# A nanobody against a Toprim domain protein

We start with a nanobody that sets all three of its binding loops, the CDRs, against a largely helical face of a Toprim domain-containing protein from Candidatus Pacearchaeota.

The target: MNEKLLKEMDNAKGYLIIVEGKKDKWALEQLGFRNIFVIHETGKSLGEKIEQIQQICSKKDKACILTDFDKKGKQMYLLLKSKLNESGVRMYNTLRNSLLKERISHIEGLYKYMEKQEEKNETRRNNS

The starting nanobody: QVQLQESGGGSVQAGGSLKLSCAASGRTSSIVAMGWFRQAPGQDREFVATIHYGGKTYYADSVKGRFTISRDNAKNTGYLQMNSLKPEDTAVYYCAAGRRLRLRGPSDADYWGQGTQVTVSS

Numbering runs sequentially along each chain. Every structure and binding change here is a computer prediction, not an observation.

CDR1 forms hydrogen bonds with target Asp10, and CDR2 meets target Arg34 and Tyr111. CDR3 rests a leucine against the helix carrying that tyrosine and reaches its arginines toward the target's glutamates. At each step, we substitute binder residues in the best design so far.

## Serine 30 to isoleucine, glycine 54 to tyrosine

Ser30 in CDR1 hydrogen-bonds to target Asp10, while Gly54 in CDR2 grazes target Gln30. This variant is predicted to bind far more weakly than the starting design. No reliable pose emerges. The lost hydroxyl or the added bulk could be responsible.

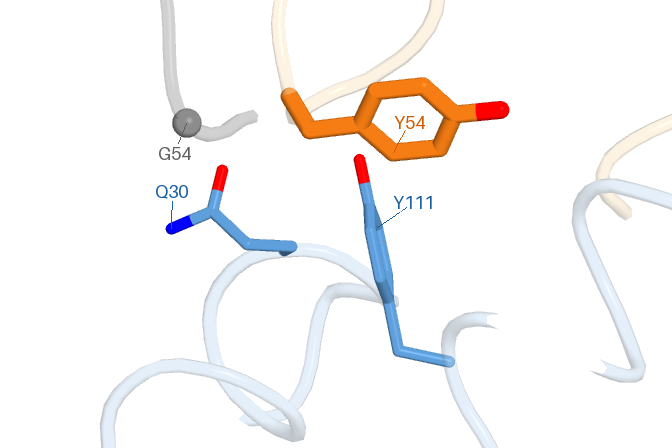
Glycine 54 to tyrosine near target Gln30 and Tyr111, with the old side chain gray, the new one orange and target residues blue. Dashes in these pictures mark polar contacts in a single prediction; the discussion ignores those that don't recur across predictions.

## Glycine 54 to aspartate, leucine 101 to threonine

Gly54 has only that light contact, but Leu101 in CDR3 nestles against target Leu31, Tyr111, Met114, Glu115 and Glu118. Predicted affinity drops sharply, and the binding geometry is uncertain. Small, polar threonine may cover this patch poorly, though the aspartate could also contribute.

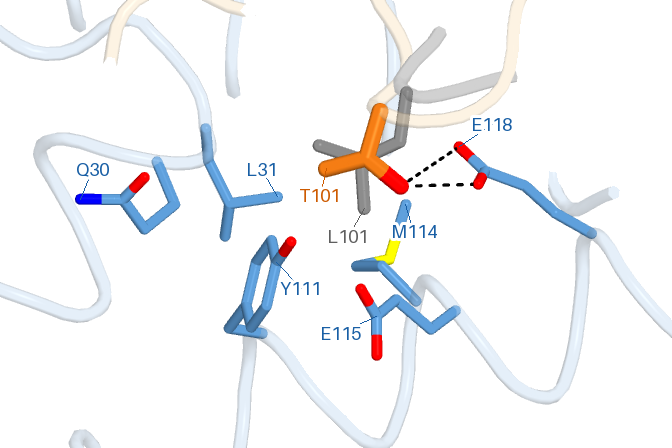
Leucine 101 to threonine, with target Leu31, Tyr111, Met114 and Glu118.

## Arginine 27 to lysine, arginine 102 to glutamine

Arg27 in CDR1 grips the side chain and backbone of target Asp10. Arg102 in CDR3 forms salt bridges to target Glu119 and Glu122, and its backbone bonds to Glu118. In predicted binding, the pair is neither a gain nor a loss, so we leave it behind. Lysine keeps the Asp10 salt bridge, and glutamine keeps only the backbone bond, suggesting that charge at 102 is dispensable.

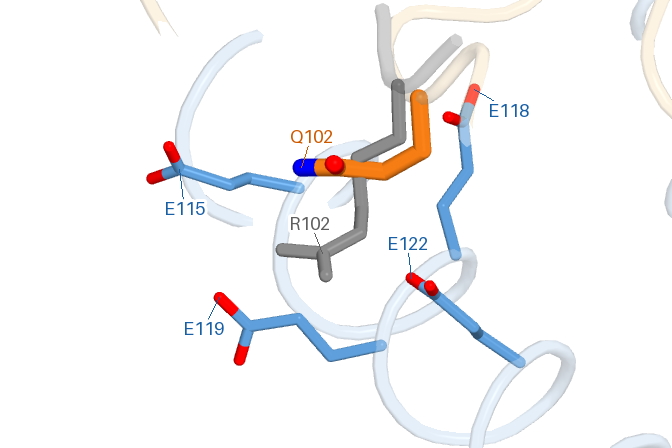
Arginine 102 to glutamine, with target Glu118, Glu119 and Glu122.

## Leucine 101 to aspartate, arginine 102 to lysine

These neighbors both hold target Glu118 through their backbones, with Leu101 covering the hydrophobic patch. Note that the pair greatly weakens predicted affinity. The complex cannot be placed with confidence. Lysine preserves the charge, so the likelier cause is aspartate, which would bring a negative charge close to target Glu115 and Glu118.

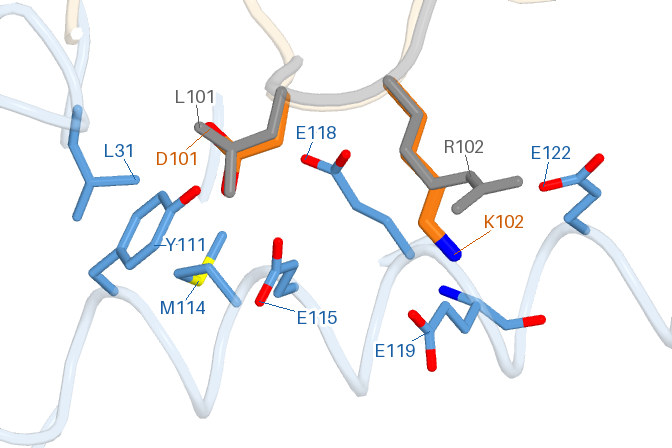
Leucine 101 to aspartate and arginine 102 to lysine, laid onto the earlier pose near target Tyr111, Glu115, Glu118 and Glu122.

## Histidine 52 to tyrosine

His52 in CDR2 leans against target Tyr111 and hydrogen-bonds to it. What this substitution produces is weaker predicted binding. There is no dependable pose to inspect, but a larger ring may crowd the site.

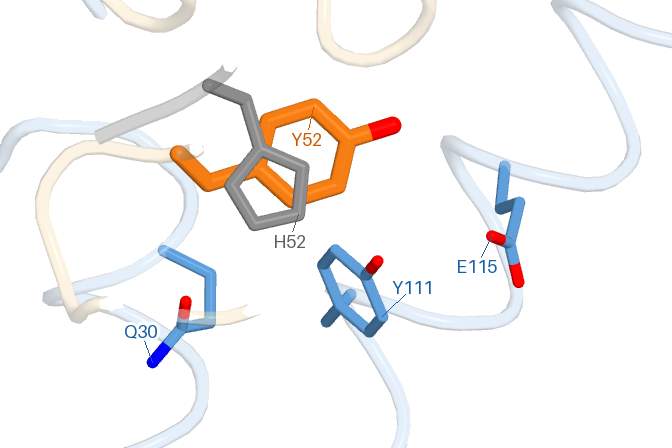
Histidine 52 to tyrosine, with target Gln30, Tyr111 and Glu115.

## Valine 32 to tyrosine

Val32 in CDR1 makes a hydrophobic contact with target Leu31. With tyrosine, the binder is expected to bind far less avidly. Its placement becomes unclear, perhaps because the ring needs more room than valine occupies.

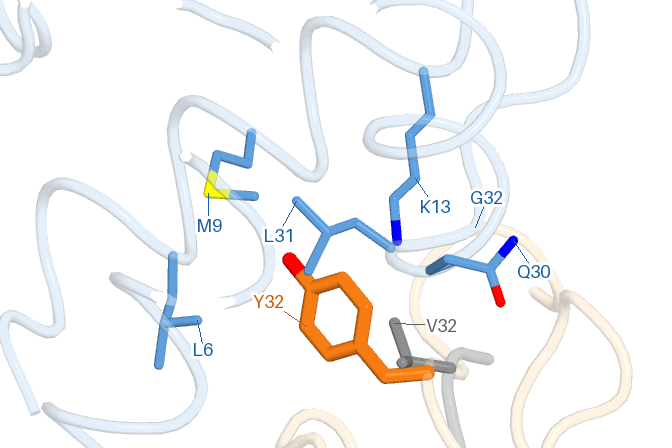
Valine 32 to tyrosine, with target Lys13, Gln30 and Leu31.

## Arginine 100 to lysine, leucine 101 to phenylalanine

Arg100 in CDR3 pairs with target Glu3, touches Met1 and Glu118, and lies near the like-charged Arg125. Leu101 covers the patch around target Tyr111. This variant is predicted to bind more weakly than the best design so far.

Lysine retains only the salt bridge, phenylalanine keeps leucine's contacts, and binder His52 shifts its hydrogen bond from target Tyr111 to Gln30. The ring may be disturbing the fit, but we cannot separate the two substitutions.

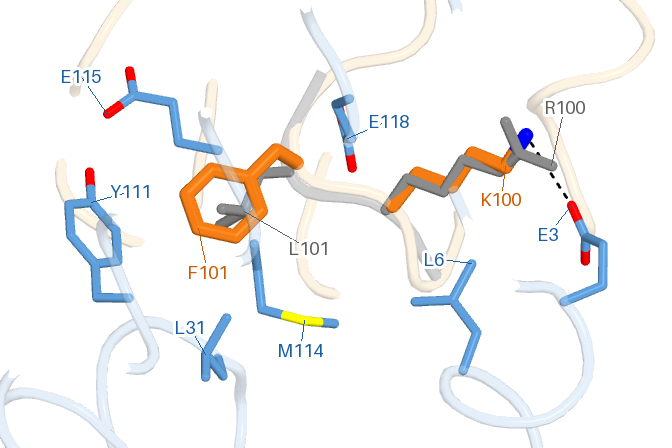
Arginine 100 to lysine and leucine 101 to phenylalanine, with target Glu3, Leu31, Tyr111 and Glu118.

## Histidine 52 to alanine

We return to His52 and its hydrogen bond with target Tyr111. Predicted affinity for the alanine variant rises greatly, and it becomes the best design so far.

Alanine has no lasting target contact, while binder Arg104 and Asp108 now lie near target Glu122. Taken with the tyrosine result, this suggests that a ring at 52 hinders the fit. A hydrogen bond need not repay the space its side chain takes up.

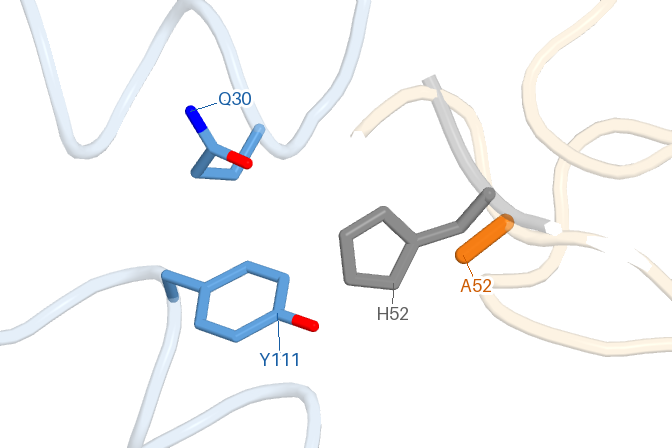
Histidine 52 to alanine, with target Gln30 and Tyr111.

## Serine 29 to phenylalanine, arginine 99 to proline

Ser29 in CDR1 brushes target Asp10 and Lys13. Arg99 in CDR3 pairs with target Glu3 and lies against Asp10. In predicted binding, this is a long way backward.

Phenylalanine reaches target Lys13 and Gly14, but proline only skims Leu6, and binder Arg27 loses its bond to the Asp10 backbone. Either substitution might unsettle its loop.

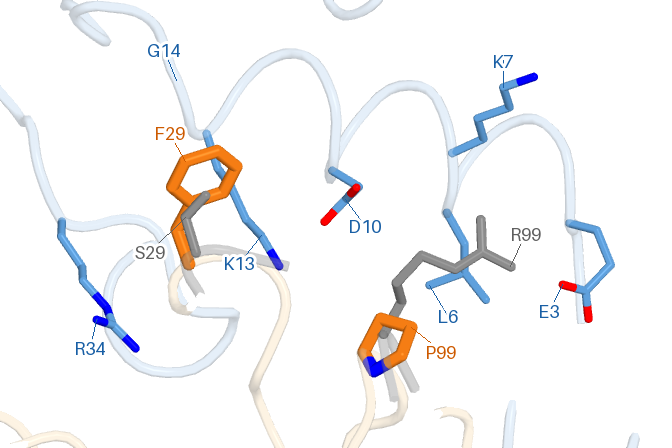
Serine 29 to phenylalanine and arginine 99 to proline, with target Glu3, Leu6, Asp10, Lys13 and Gly14.

## Arginine 100 to valine, arginine 102 to tyrosine

Here Arg100 pairs with target Glu3 and rests against Leu6 and Glu118, while Arg102 pairs with Glu122. Note that replacing both weakens predicted affinity.

Tyrosine gains a hydrogen bond to target Tyr111, but valine hardly reaches the surface and both salt bridges disappear. Since charge at 102 looked dispensable earlier, position 100 is the likelier cause.

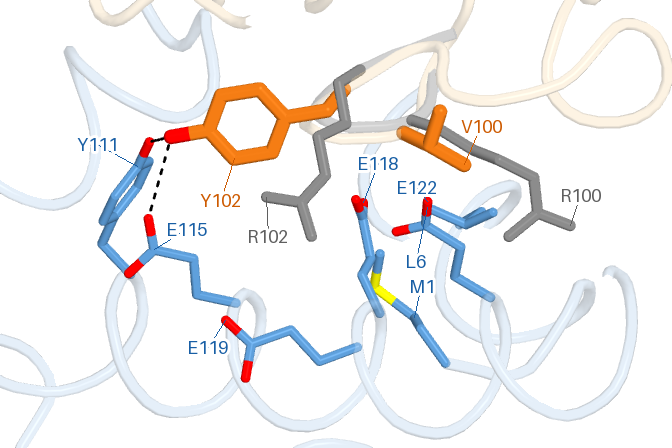
Arginine 100 to valine and arginine 102 to tyrosine, with target Leu6, Tyr111, Glu118 and Glu122.

## Leucine 101 to phenylalanine

Now Leu101, seated between target Leu31 and the Tyr111 helix, changes alone. What this produces is much weaker predicted binding.

The ring misses target Leu31 and Met114, and the backbones of binder residues 101 and 102 both let go of Glu118. Phenylalanine kept its contacts in the earlier pair, yet both variants lose ground, so shape probably matters as well as hydrophobicity.

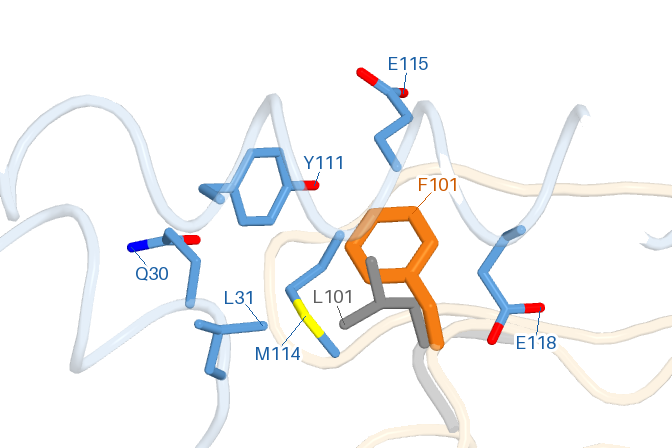
Leucine 101 to phenylalanine, with target Leu31, Tyr111, Met114 and Glu118.

## Serine 30 to tyrosine, aspartate 108 to tryptophan

Ser30 bonds to target Asp10. Asp108 in CDR3 pairs with target Arg125, though it also sits near Glu122. With these substitutions, the binder is predicted to bind far less avidly.

Tryptophan spreads along the helix from target Glu118 to Arg125, but the salt bridge is gone, and binder residues 27 and 30 lose their bonds to Asp10. The added surface apparently cannot replace those polar contacts.

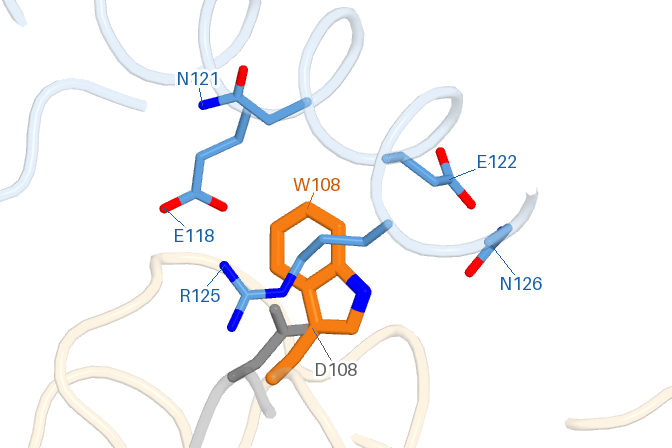
Aspartate 108 to tryptophan, with target Glu118, Asn121, Glu122 and Arg125.

## Serine 30 to alanine

This removes just the hydroxyl that Ser30 offers target Asp10. The variant is expected to bind more weakly than the best design so far. Alanine makes only glancing contact, and despite added packing elsewhere, the hydrogen bond appears worth keeping.

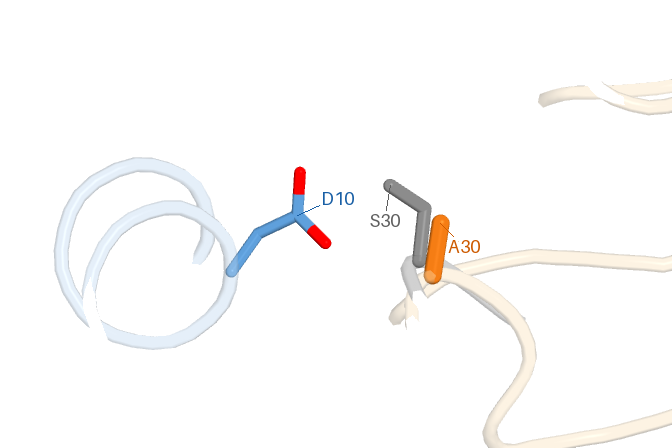
Serine 30 to alanine, with target Asp10.

## Arginine 99 to isoleucine

Arg99 supplies a salt bridge to target Glu3 and contact with Asp10. Predicted affinity stays about the same, and we keep arginine. Isoleucine settles against target Leu6, Lys7 and Asp10, so packing may compensate for the lost charge pair.

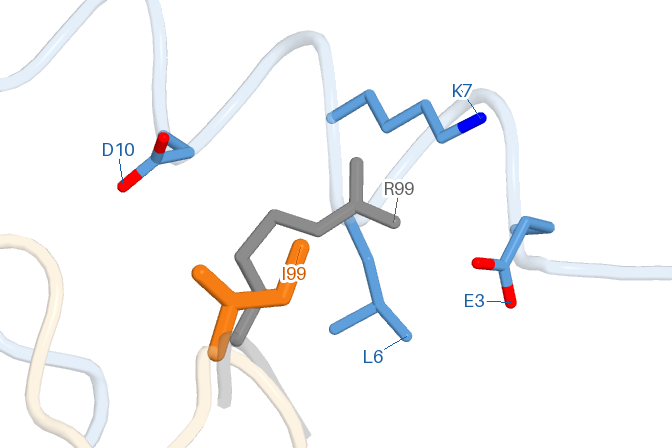
Arginine 99 to isoleucine, with target Glu3, Leu6, Lys7 and Asp10.

## Tyrosine 53 to proline, arginine 102 to threonine

Tyr53 in CDR2 lies against target Gly32 and hydrogen-bonds to Arg34. Arg102 holds target Glu118 and Glu122. In predicted binding, the pair is an improvement on the best design so far, and we carry both forward.

Proline meets target Gln30 and Tyr111, while threonine adds a side-chain hydrogen bond to Glu118. Binder Thr28 and Ser29 now engage target Arg34, and Ser29 bonds to Lys13, although Leu101 leaves Leu31. Removing the tyrosine may let CDR1 move in, but neither substitution can claim the gain alone.

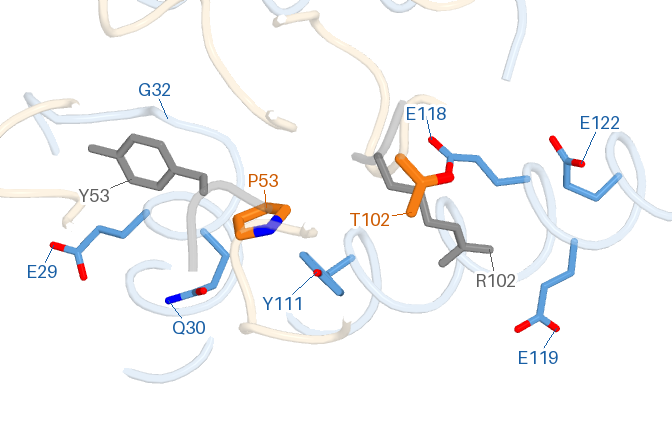
Tyrosine 53 to proline and arginine 102 to threonine, with target Gln30, Gly32, Tyr111 and Glu118.

## Valine 32 to threonine

Val32 still touches target Leu31, and threonine is similar in size but polar. Note that this substitution weakens predicted affinity.

Threonine bonds to target Lys13 instead, and binder Thr28 and Ser29 lose their new contacts. With tyrosine also unfavorable, this position seems to prefer a compact, nonpolar side chain.

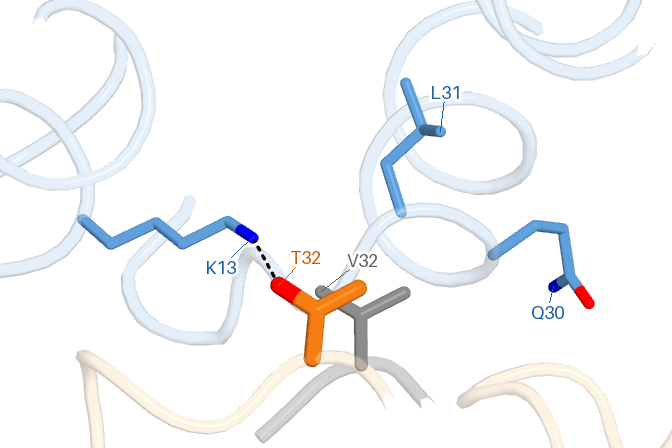
Valine 32 to threonine, with target Lys13, Gln30 and Leu31.

## Proline 53 to tyrosine, aspartate 108 to phenylalanine

Pro53 rests against target Gln30 and Tyr111, and Asp108 pairs with Arg125. What this pair produces is much weaker predicted binding.

Tyrosine reclaims target Arg34 as binder Thr28 and Ser29 lose it. Phenylalanine touches target Glu122 and Arg125 but cannot form a salt bridge. Either change could account for the decline.

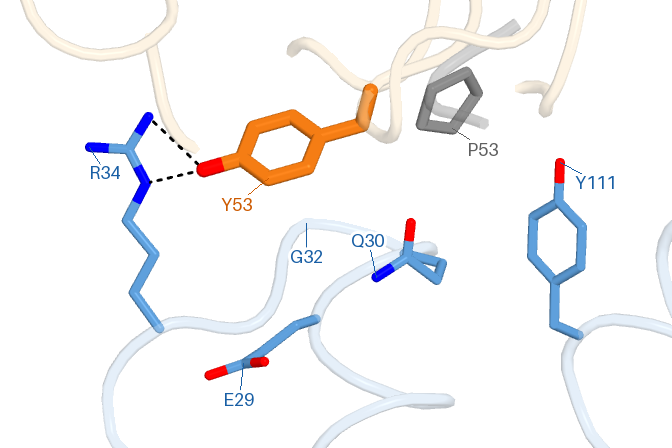
Proline 53 to tyrosine, with target Glu29, Gln30, Gly32 and Arg34.

## Serine 30 to proline, leucine 101 to phenylalanine

Ser30 holds target Asp10, and Leu101 lies along the Tyr111 helix. With both replaced, the binder is expected to bind far less avidly. No trustworthy pose results. Losing the hydroxyl and introducing the ring were each unfavorable alone, so both probably contribute.

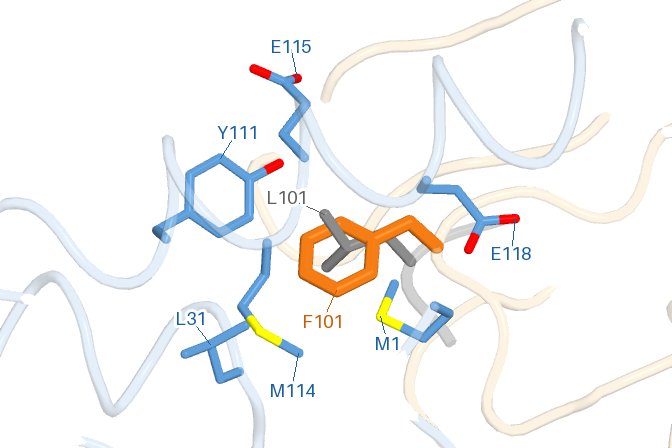
Leucine 101 to phenylalanine, with target Tyr111, Met114, Glu115 and Glu118.

## What this target wants from a binder

The best design overall carries histidine 52 to alanine, tyrosine 53 to proline and arginine 102 to threonine. It has a confidently modelled interface and is predicted to bind far better than the starting nanobody.

Its sequence: QVQLQESGGGSVQAGGSLKLSCAASGRTSSIVAMGWFRQAPGQDREFVATIAPGGKTYYADSVKGRFTISRDNAKNTGYLQMNSLKPEDTAVYYCAAGRRLTLRGPSDADYWGQGTQVTVSS

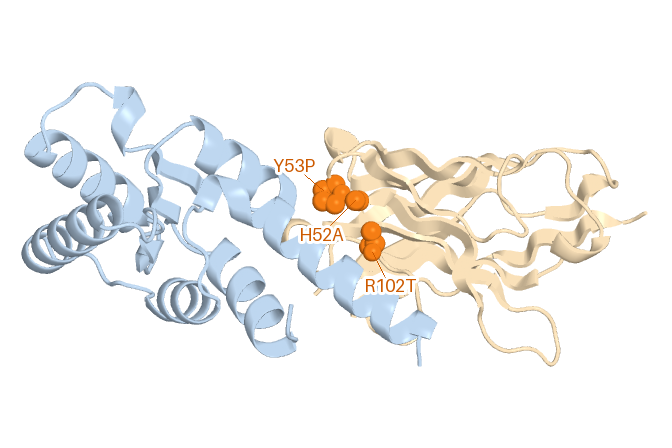
The final complex, with the target pale blue, the binder pale orange and side chains that differ from the start as orange spheres.

The predictions favor leucine at binder position 101, against target Tyr111, Met114, Glu115 and Glu118, with the backbone at 101 and 102 bonded to Glu118. In CDR1, they favor serine at 30 and a positive residue at 27 for target Asp10, plus valine at 32 for Leu31. In CDR2, they favor a small residue at 52.

Proline at 53 and threonine at 102 are supported as a pair. Arginine at 100 for target Glu3 and aspartate at 108 for Arg125 look worth keeping, though neither was changed alone. Position 99 accepts either arginine or isoleucine.

The predictions argue against rings at 32, 52 and 101, polar residues at 32 and 101, and losing serine at 30. On this surface, they favor compact side chains that let the loops settle over bulky ones that add contacts.